The binder, an antibody Fv, covered a helical face of the flagellar export chaperone FlgN from Alteromonadaceae, where leucines and isoleucines lay among charged side chains. All structures and changes in binding described here were computed, not measured.

Target sequence: MSDMRDALNQQQQQLKQLSLVLENELALISARNADALMKLLEDKESLLNDIAEQDRLIARLYPAQEDKHAFEDDIQLIDKLLEECRYRTDINQKAVEQGQLRLAHLRNMIVESRAKESMTYDKTGQTHSGNKGKGISA

Starting design: VH: EVQLVESGGGLVQPGGSLRLSCAASGFVLQLSAMSWVRQAPGKGLEWVSLIRGAGNQIYYADSVKGRFTISRDNSKNTLYLQMNSLRAEDTAVYYCARRPYKFLPESGFVWGQGTLVTVSS VL: DIQMTQSPSSLSASVGDRVTITCQASQDIINRLNWYQQKPGKAPKLLIYDATTLHTGVPSRFSGSGSGTDFTFTISSLQPEDIATYYCQQDYSDRWTFGQGTKVEIK

The two are predicted to dock like this:
Amino acid sequence: MSDMRDALNQQQQQLKQLSLVLENELALISARNADALMKLLEDKESLLNDIAEQDRLIARLYPAQEDKHAFEDDIQLIDKLLEECRYRTDINQKAVEQGQLRLAHLRNMIVESRAKESMTYDKTGQTHSGNKGKGISA
Amino acid sequence: EVQLVESGGGLVQPGGSLRLSCAASGFVLQLSAMSWVRQAPGKGLEWVSLIRGAGNQIYYADSVKGRFTISRDNSKNTLYLQMNSLRAEDTAVYYCARRPYKFLPESGFVWGQGTLVTVSS
Amino acid sequence: DIQMTQSPSSLSASVGDRVTITCQASQDIINRLNWYQQKPGKAPKLLIYDATTLHTGVPSRFSGSGSGTDFTFTISSLQPEDIATYYCQQDYSDRWTFGQGTKVEIK
């Protein structure tokens, strides 16, 4: 019972953290900051794995609970957080698709010229399409 | 392991009623979007209904709206489809299916094996 | 509702051939497009989700591409066990829709 509430609280915190990561992801996509985005995506992948492990823990604990109604408010909050994360993920995916060419162009200019001060860019974003496969489907 | 098992199919006369059940294991049903999908003999897949969220957001295909009711019992981790005013064109294998959340790496679509509903005189 | 137009309705190919199936959505669904394989008497089996991501355990000869409205499913080298009907499906909307299916046969 306290183990179940602790597990639900941990998932709530992880999903709140994911919402912030997704917000930062959009900001980095919009700023065309490919290097910072790649580092954030590593953190995002680690967090998504932690969330998946927590989801499995909750699935193991929940059937044994005698009073499942005691957790209804916790579960309702998790449901709201999941929908927020889905919404942010869809926005970020659209932003990547709209900017795909510009992001790849930016990466090529940084690598080829070693000119990090080139602030006006057009990049293709195809390298960020790969992050779809690391996330969990909604 | 995530599993869905449908039950409650059978033979029923036109105008009759039937309730399908989908027992879920390996996940908390209330935290997933759940659908019923049917397939008439020799035909393609047809979405029937979806329920999601703790607030019970519910949707129906136009072909079943007003006749079918989707529901769930969270204490039993079971999804239901109440089918009333059955017609011959409702004859199909009925599947329950889980819609994955996009951002969880181990989450995937899960389908049950289906339960056959035959509506015949 | 979002209509999914799948093409072709059926095809026949030899073992080792490249097979391509297309799916067009009536509106932009970003990447929310799934591909299923169904064998007679069996439930549909998810192969690809989010347009391009291979589901766990699915062989690498299966692939998907596309975004927005136009999507493609490819079997790079057709195998005998790939005889099935294939469906695209959008889950962008809570009101799911399926393509009509593509029956794949071996010559």

Numbering runs sequentially along each chain, not by an antibody scheme. Each trial altered the template, meaning the best design so far.

## Trial 1

Heavy-chain Ser107Lys was predicted to bind more strongly than the starting template. This CDR-H3 serine had no steady contact, whereas lysine formed a salt bridge with target Asp55 and packed against Leu82, probably helped by its long, charged side chain. The pose shifted, and heavy-chain Arg52 moved its salt bridge from target Glu83 to Asp79. The variant became the template.

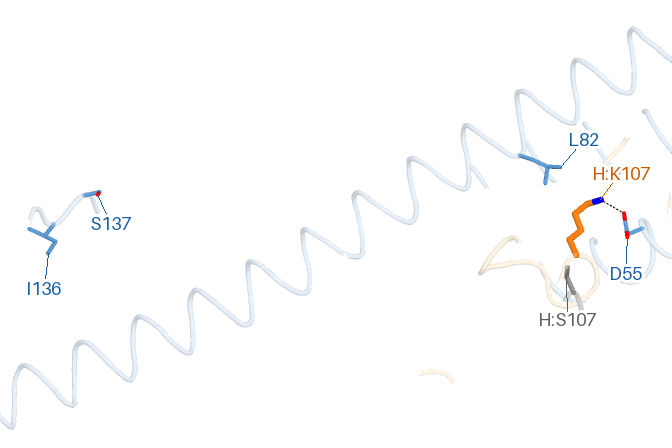
Heavy-chain Ser107Lys near target Asp55 and Leu82, with the old side chain gray, the new one orange and target residues blue. Here and below, any dashes link polar atoms that lie close in one sampled model; the description keeps to bonds found in a majority of the models.

## Trial 2

For light-chain Arg32Lys, predicted affinity was far lower than the template's. The CDR-L1 arginine had paired with target Asp90, despite lying near the like-charged Arg86. Lysine kept the charge but gave no reliable pose, suggesting that arginine's reach or shape mattered.

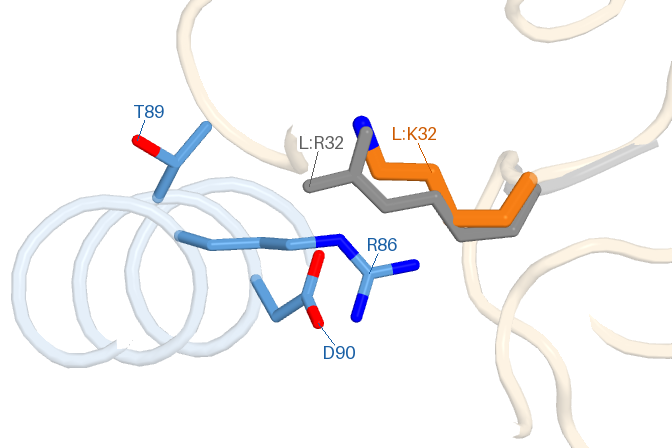
Light-chain Arg32Lys laid onto the template's pose, near target Arg86, Thr89 and Asp90.

## Trial 3

Carrying heavy-chain Gly26Gln, the binder was expected to bind much less readily. Both residues only grazed target Ala59 from CDR-H1, although heavy-chain Arg52 lost its bridge to target Asp79. The local contacts did not explain so large a drop.

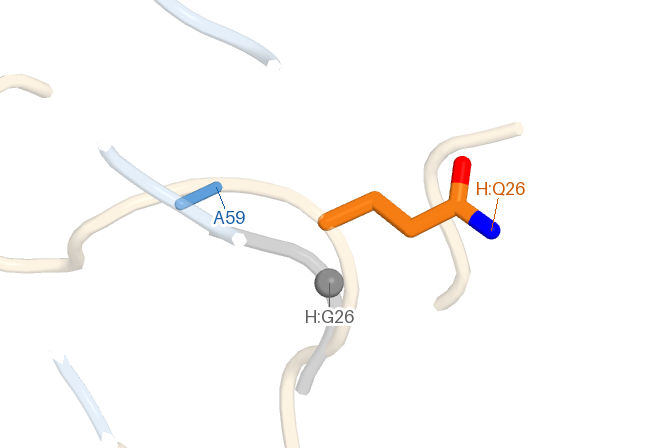
Heavy-chain Gly26Gln beside target Ala59.

## Trial 4

With light-chain Arg32Tyr applied, modelled binding was reduced. Tyrosine packed against target Asp90 and hydrogen-bonded to it, apparently a poor exchange for arginine's salt bridge.

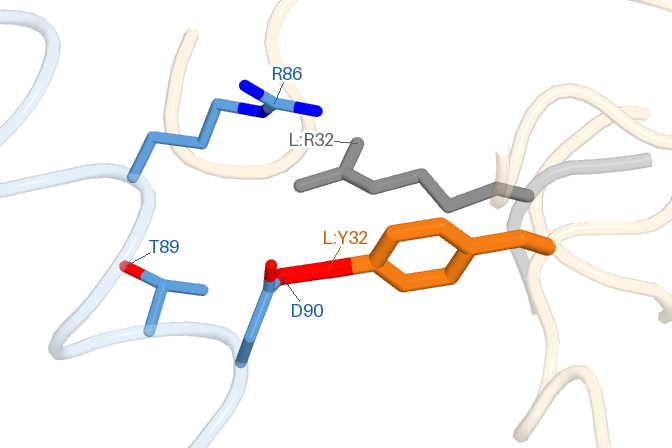
Light-chain Arg32Tyr near target Arg86, Thr89 and Asp90.

## Trial 5

Heavy-chain Gly55Arg/Phe103Trp was predicted to be stronger than the template. Position 55, in CDR-H2, had no steady contact before or after. In CDR-H3, the larger tryptophan kept phenylalanine's packing on target Leu18, Cys85 and Arg86, and exchanged Leu82 for Thr89. Salt bridges also formed from heavy-chain Arg52 to target Glu83 and from light-chain Asp94 to target Arg86. Neither substitution was tested alone, so neither could take the credit. Both entered the template.

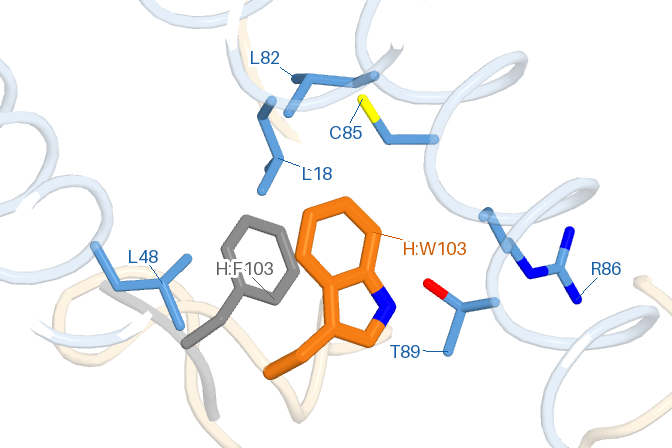
Heavy-chain Phe103Trp among target Leu18, Leu82, Cys85, Arg86 and Thr89.

## Trial 6

The heavy-chain Ala54Val variant had far lower computed affinity than the template. This CDR-H2 alanine had rested against target Gln76 and made a backbone hydrogen bond to it. Valine added contacts with target Glu72 and Ile75 but lost that bond, perhaps because its branched side chain displaced the loop.

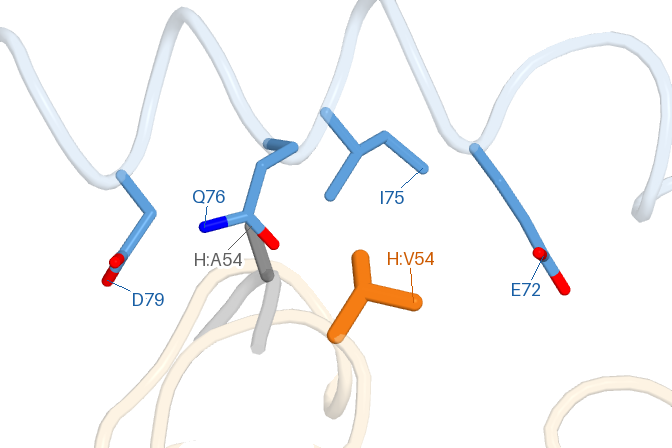
Heavy-chain Ala54Val near target Glu72, Ile75 and Gln76.

## Trial 7

Given heavy-chain Leu31Val/Glu106Asp, the binder was predicted to engage the target much less readily. Leucine in CDR-H1 had packed against target Ile75 and Ile78, while glutamate in CDR-H3 had lain along target Ala52, Asp55 and Arg56, pairing with the arginine. No trustworthy pose emerged. Both replacements were shorter, and either might have fallen short of its partners.

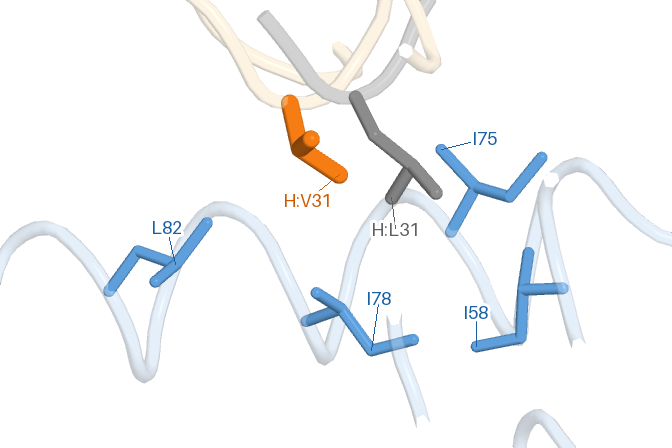
Heavy-chain Leu31Val laid onto the template's pose, near target Ile75 and Ile78.

## Trial 8

With heavy-chain Lys107Trp in place, predicted binding fell sharply. Tryptophan still touched target Leu82 and hydrogen-bonded to Asp55, but the salt bridge was gone and neighbouring CDR-H3 residues lost contacts. A bulky neutral ring seemed unable to replace the charge.

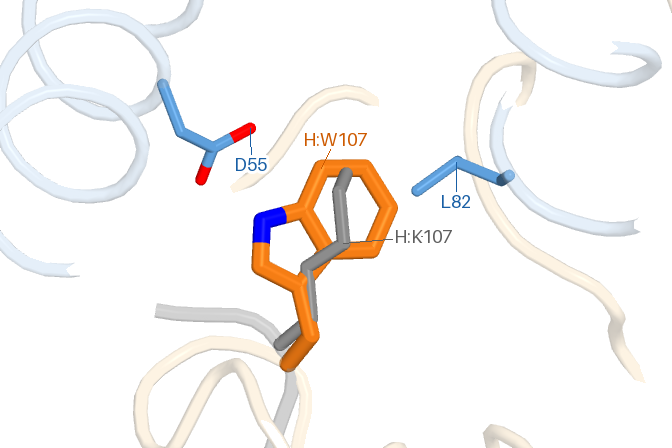
Heavy-chain Lys107Trp beside target Asp55 and Leu82.

## Trial 9

Against the template, heavy-chain Gly53Leu/Leu104Tyr was modelled as far weaker. The CDR-H2 glycine had just brushed target Asp79, and the CDR-H3 leucine had packed against target Ile51. The variant could not be placed with confidence. Added bulk at either site might have crowded the interface.

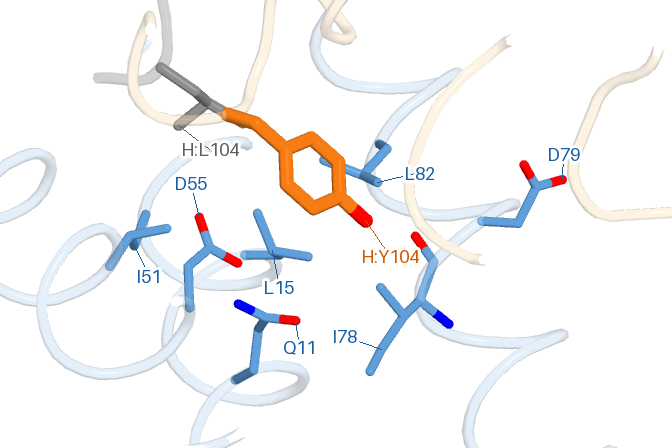
Heavy-chain Leu104Tyr laid onto the template's pose, near target Ile51, Asp55 and Leu82.

## Trial 10

For light-chain Asp91Glu, expected affinity was far below the template's. This CDR-L3 position kept its backbone hydrogen bond to target Arg86. However, light-chain Asp94 lost its bridge to that arginine, light-chain Arg32 moved against it, and heavy-chain Trp103 left target Thr89. One extra methylene may have unsettled this cluster.

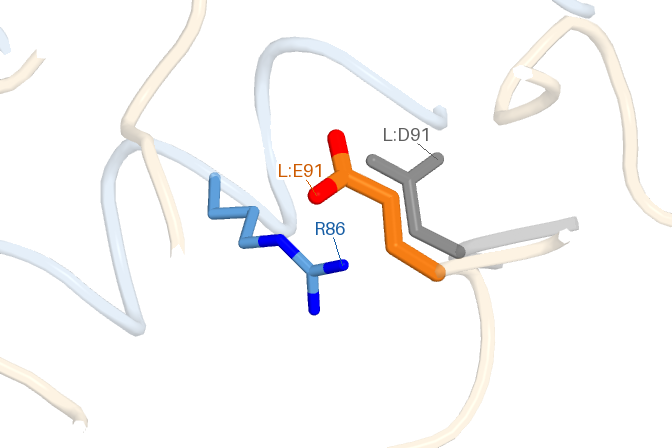
Light-chain Asp91Glu beside target Arg86.

## Trial 11

Bearing heavy-chain Val28Ile/Lys107Asn, the binder was computed to bind much less readily. The CDR-H1 valine had packed against target Ile58 and Tyr62, and neutral asparagine could not reproduce lysine's salt bridge to target Asp55. With two substitutions and no dependable pose, the cause remained unresolved.

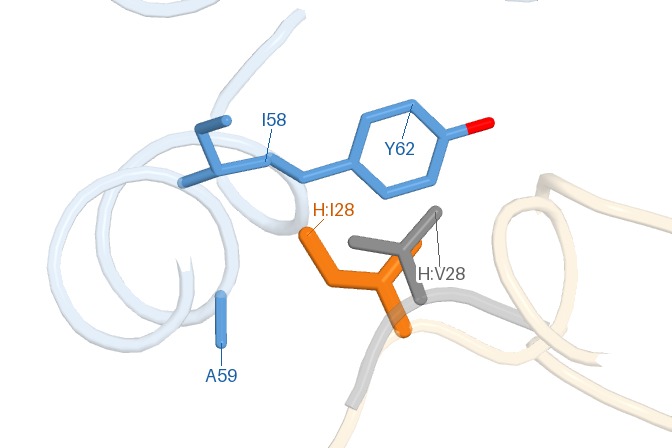
Heavy-chain Val28Ile laid onto the template's pose, near target Ile58, Ala59 and Tyr62.

## Trial 12

With light-chain Asp94Tyr applied, predicted binding was reduced. The CDR-L3 aspartate had paired with target Arg86, whereas tyrosine packed against target Glu83 and hydrogen-bonded to it. The new contacts apparently did not repay the lost charge pair.

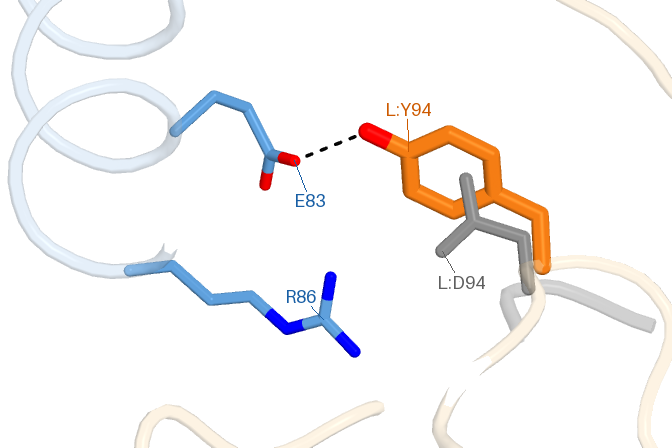
Light-chain Asp94Tyr near target Glu83 and Arg86.

## Trial 13

Heavy-chain Lys107His was predicted to be far weaker than the template. Histidine touched target Asp55 and hydrogen-bonded to it, but lacked lysine's salt bridge and its contact with target Leu82. Like tryptophan, it is mostly uncharged at neutral pH, a plausible shared cause.

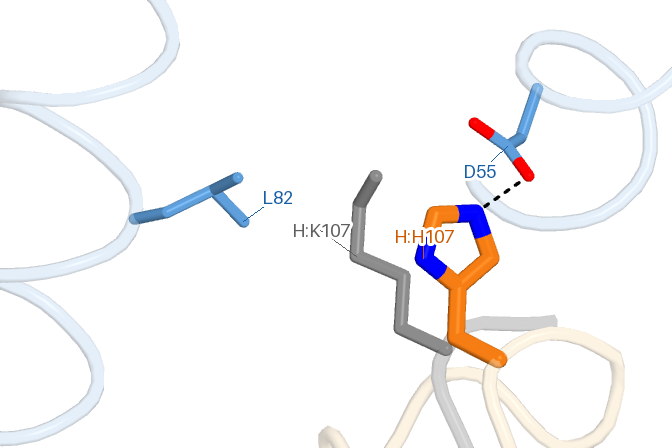
Heavy-chain Lys107His beside target Asp55 and Leu82.

## Trial 14

The heavy-chain Ala54Pro/Pro105Gly variant had much lower modelled affinity. Proline at 54 touched target Ile75 and Gln76 without alanine's backbone hydrogen bond, and glycine in CDR-H3 gave up the old proline's packing on target Ala52. The binder adopted a different pose. Stiffening one loop or loosening the other could have been responsible.

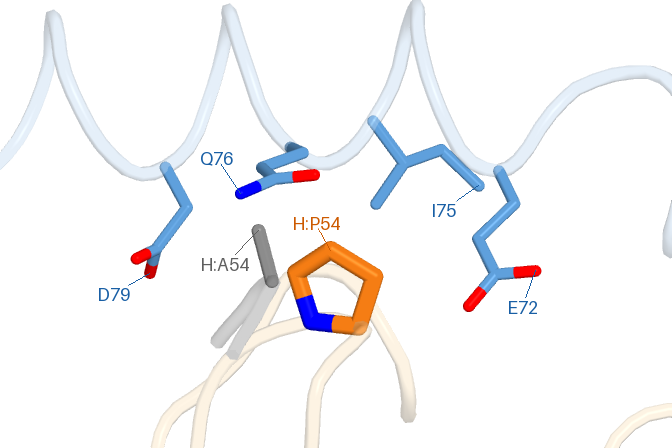
Heavy-chain Ala54Pro near target Ile75 and Gln76.

## Trial 15

Carrying heavy-chain Lys107Arg, the binder was expected to bind about as before. Arginine kept the salt bridge to target Asp55, lost the Leu82 contact and added a hydrogen bond to Gln11. This pointed to positive charge as the main requirement here. The template kept lysine.

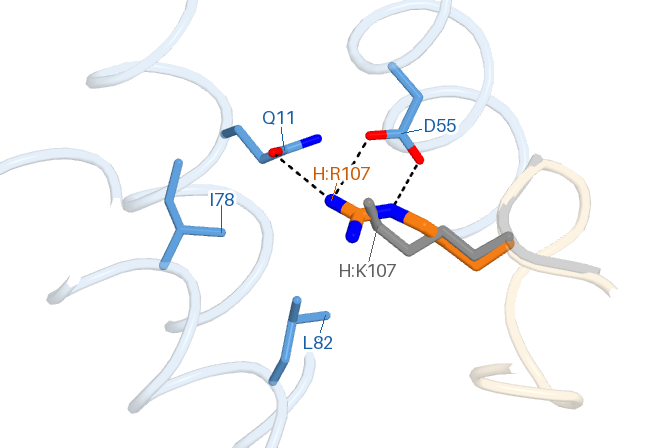
Heavy-chain Lys107Arg near target Gln11, Asp55 and Leu82.

## Trial 16

With heavy-chain Leu104Phe applied, computed binding was greatly reduced. Phenylalanine kept leucine's contact with target Ile51 and added Ala52, but the pose shifted. Heavy-chain Tyr101 lost its packing on target Glu83 and Arg86, and heavy-chain Trp103 left target Thr89. The ring probably fitted poorly, as tyrosine may have earlier.

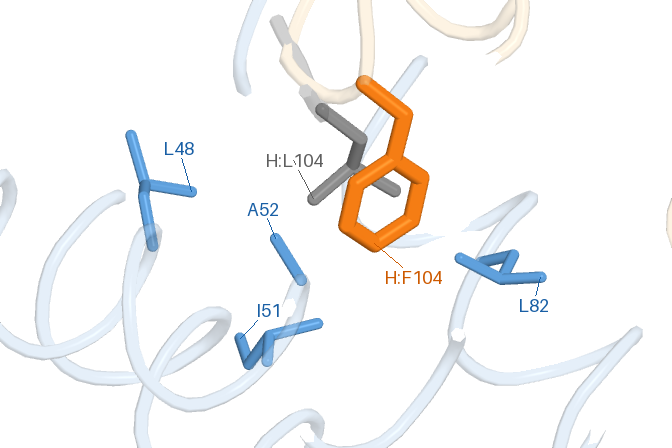
Heavy-chain Leu104Phe near target Leu48, Ile51 and Ala52.

## The final design

The best design came from trial 5 and carried heavy-chain Gly55Arg/Phe103Trp/Ser107Lys. It had a confidently modelled interface and was predicted to bind far better than the start.

Final sequence: VH: EVQLVESGGGLVQPGGSLRLSCAASGFVLQLSAMSWVRQAPGKGLEWVSLIRGARNQIYYADSVKGRFTISRDNSKNTLYLQMNSLRAEDTAVYYCARRPYKWLPEKGFVWGQGTLVTVSS VL: DIQMTQSPSSLSASVGDRVTITCQASQDIINRLNWYQQKPGKAPKLLIYDATTLHTGVPSRFSGSGSGTDFTFTISSLQPEDIATYYCQQDYSDRWTFGQGTKVEIK

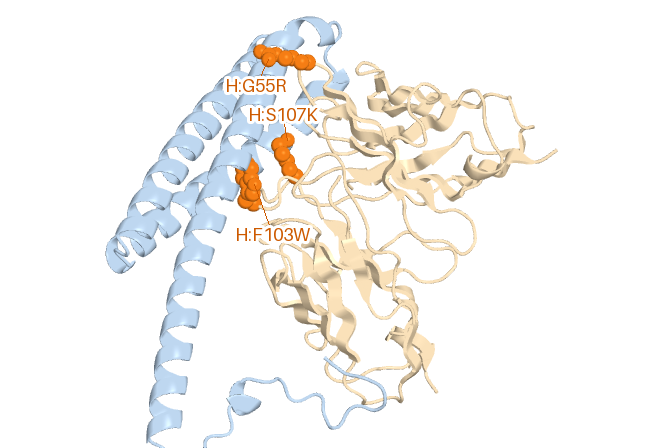
The final complex, with the target pale blue, the binder pale orange and side chains that differ from the start as orange spheres.

## What this target wants

The predictions favored matched charges around a closely fitted hydrophobic centre. Target Asp55 called for lysine or arginine at heavy-chain 107, Asp90 for arginine at light-chain 32, and Arg86 for aspartate at light-chain 94. In the final model, heavy-chain Arg52 also paired with target Asp79 and Glu83, and heavy-chain Glu106 with target Arg56.

The packing came largely from heavy-chain residues: aromatics at 101 and 103 along the target's Leu82 to Thr89 stretch, leucine at 104 against target Ile51, and Val28 and Leu31 against target Ile58, Tyr62, Ile75 and Ile78. Tryptophan at heavy-chain 103 was supported only together with arginine at heavy-chain 55.

The models favored keeping heavy-chain Gly26 and Ala54 small and light-chain Asp91 short. They argued against trading salt bridges for neutral hydrogen bonds, placing a ring at heavy-chain 104, or assuming that a conservative substitution is harmless.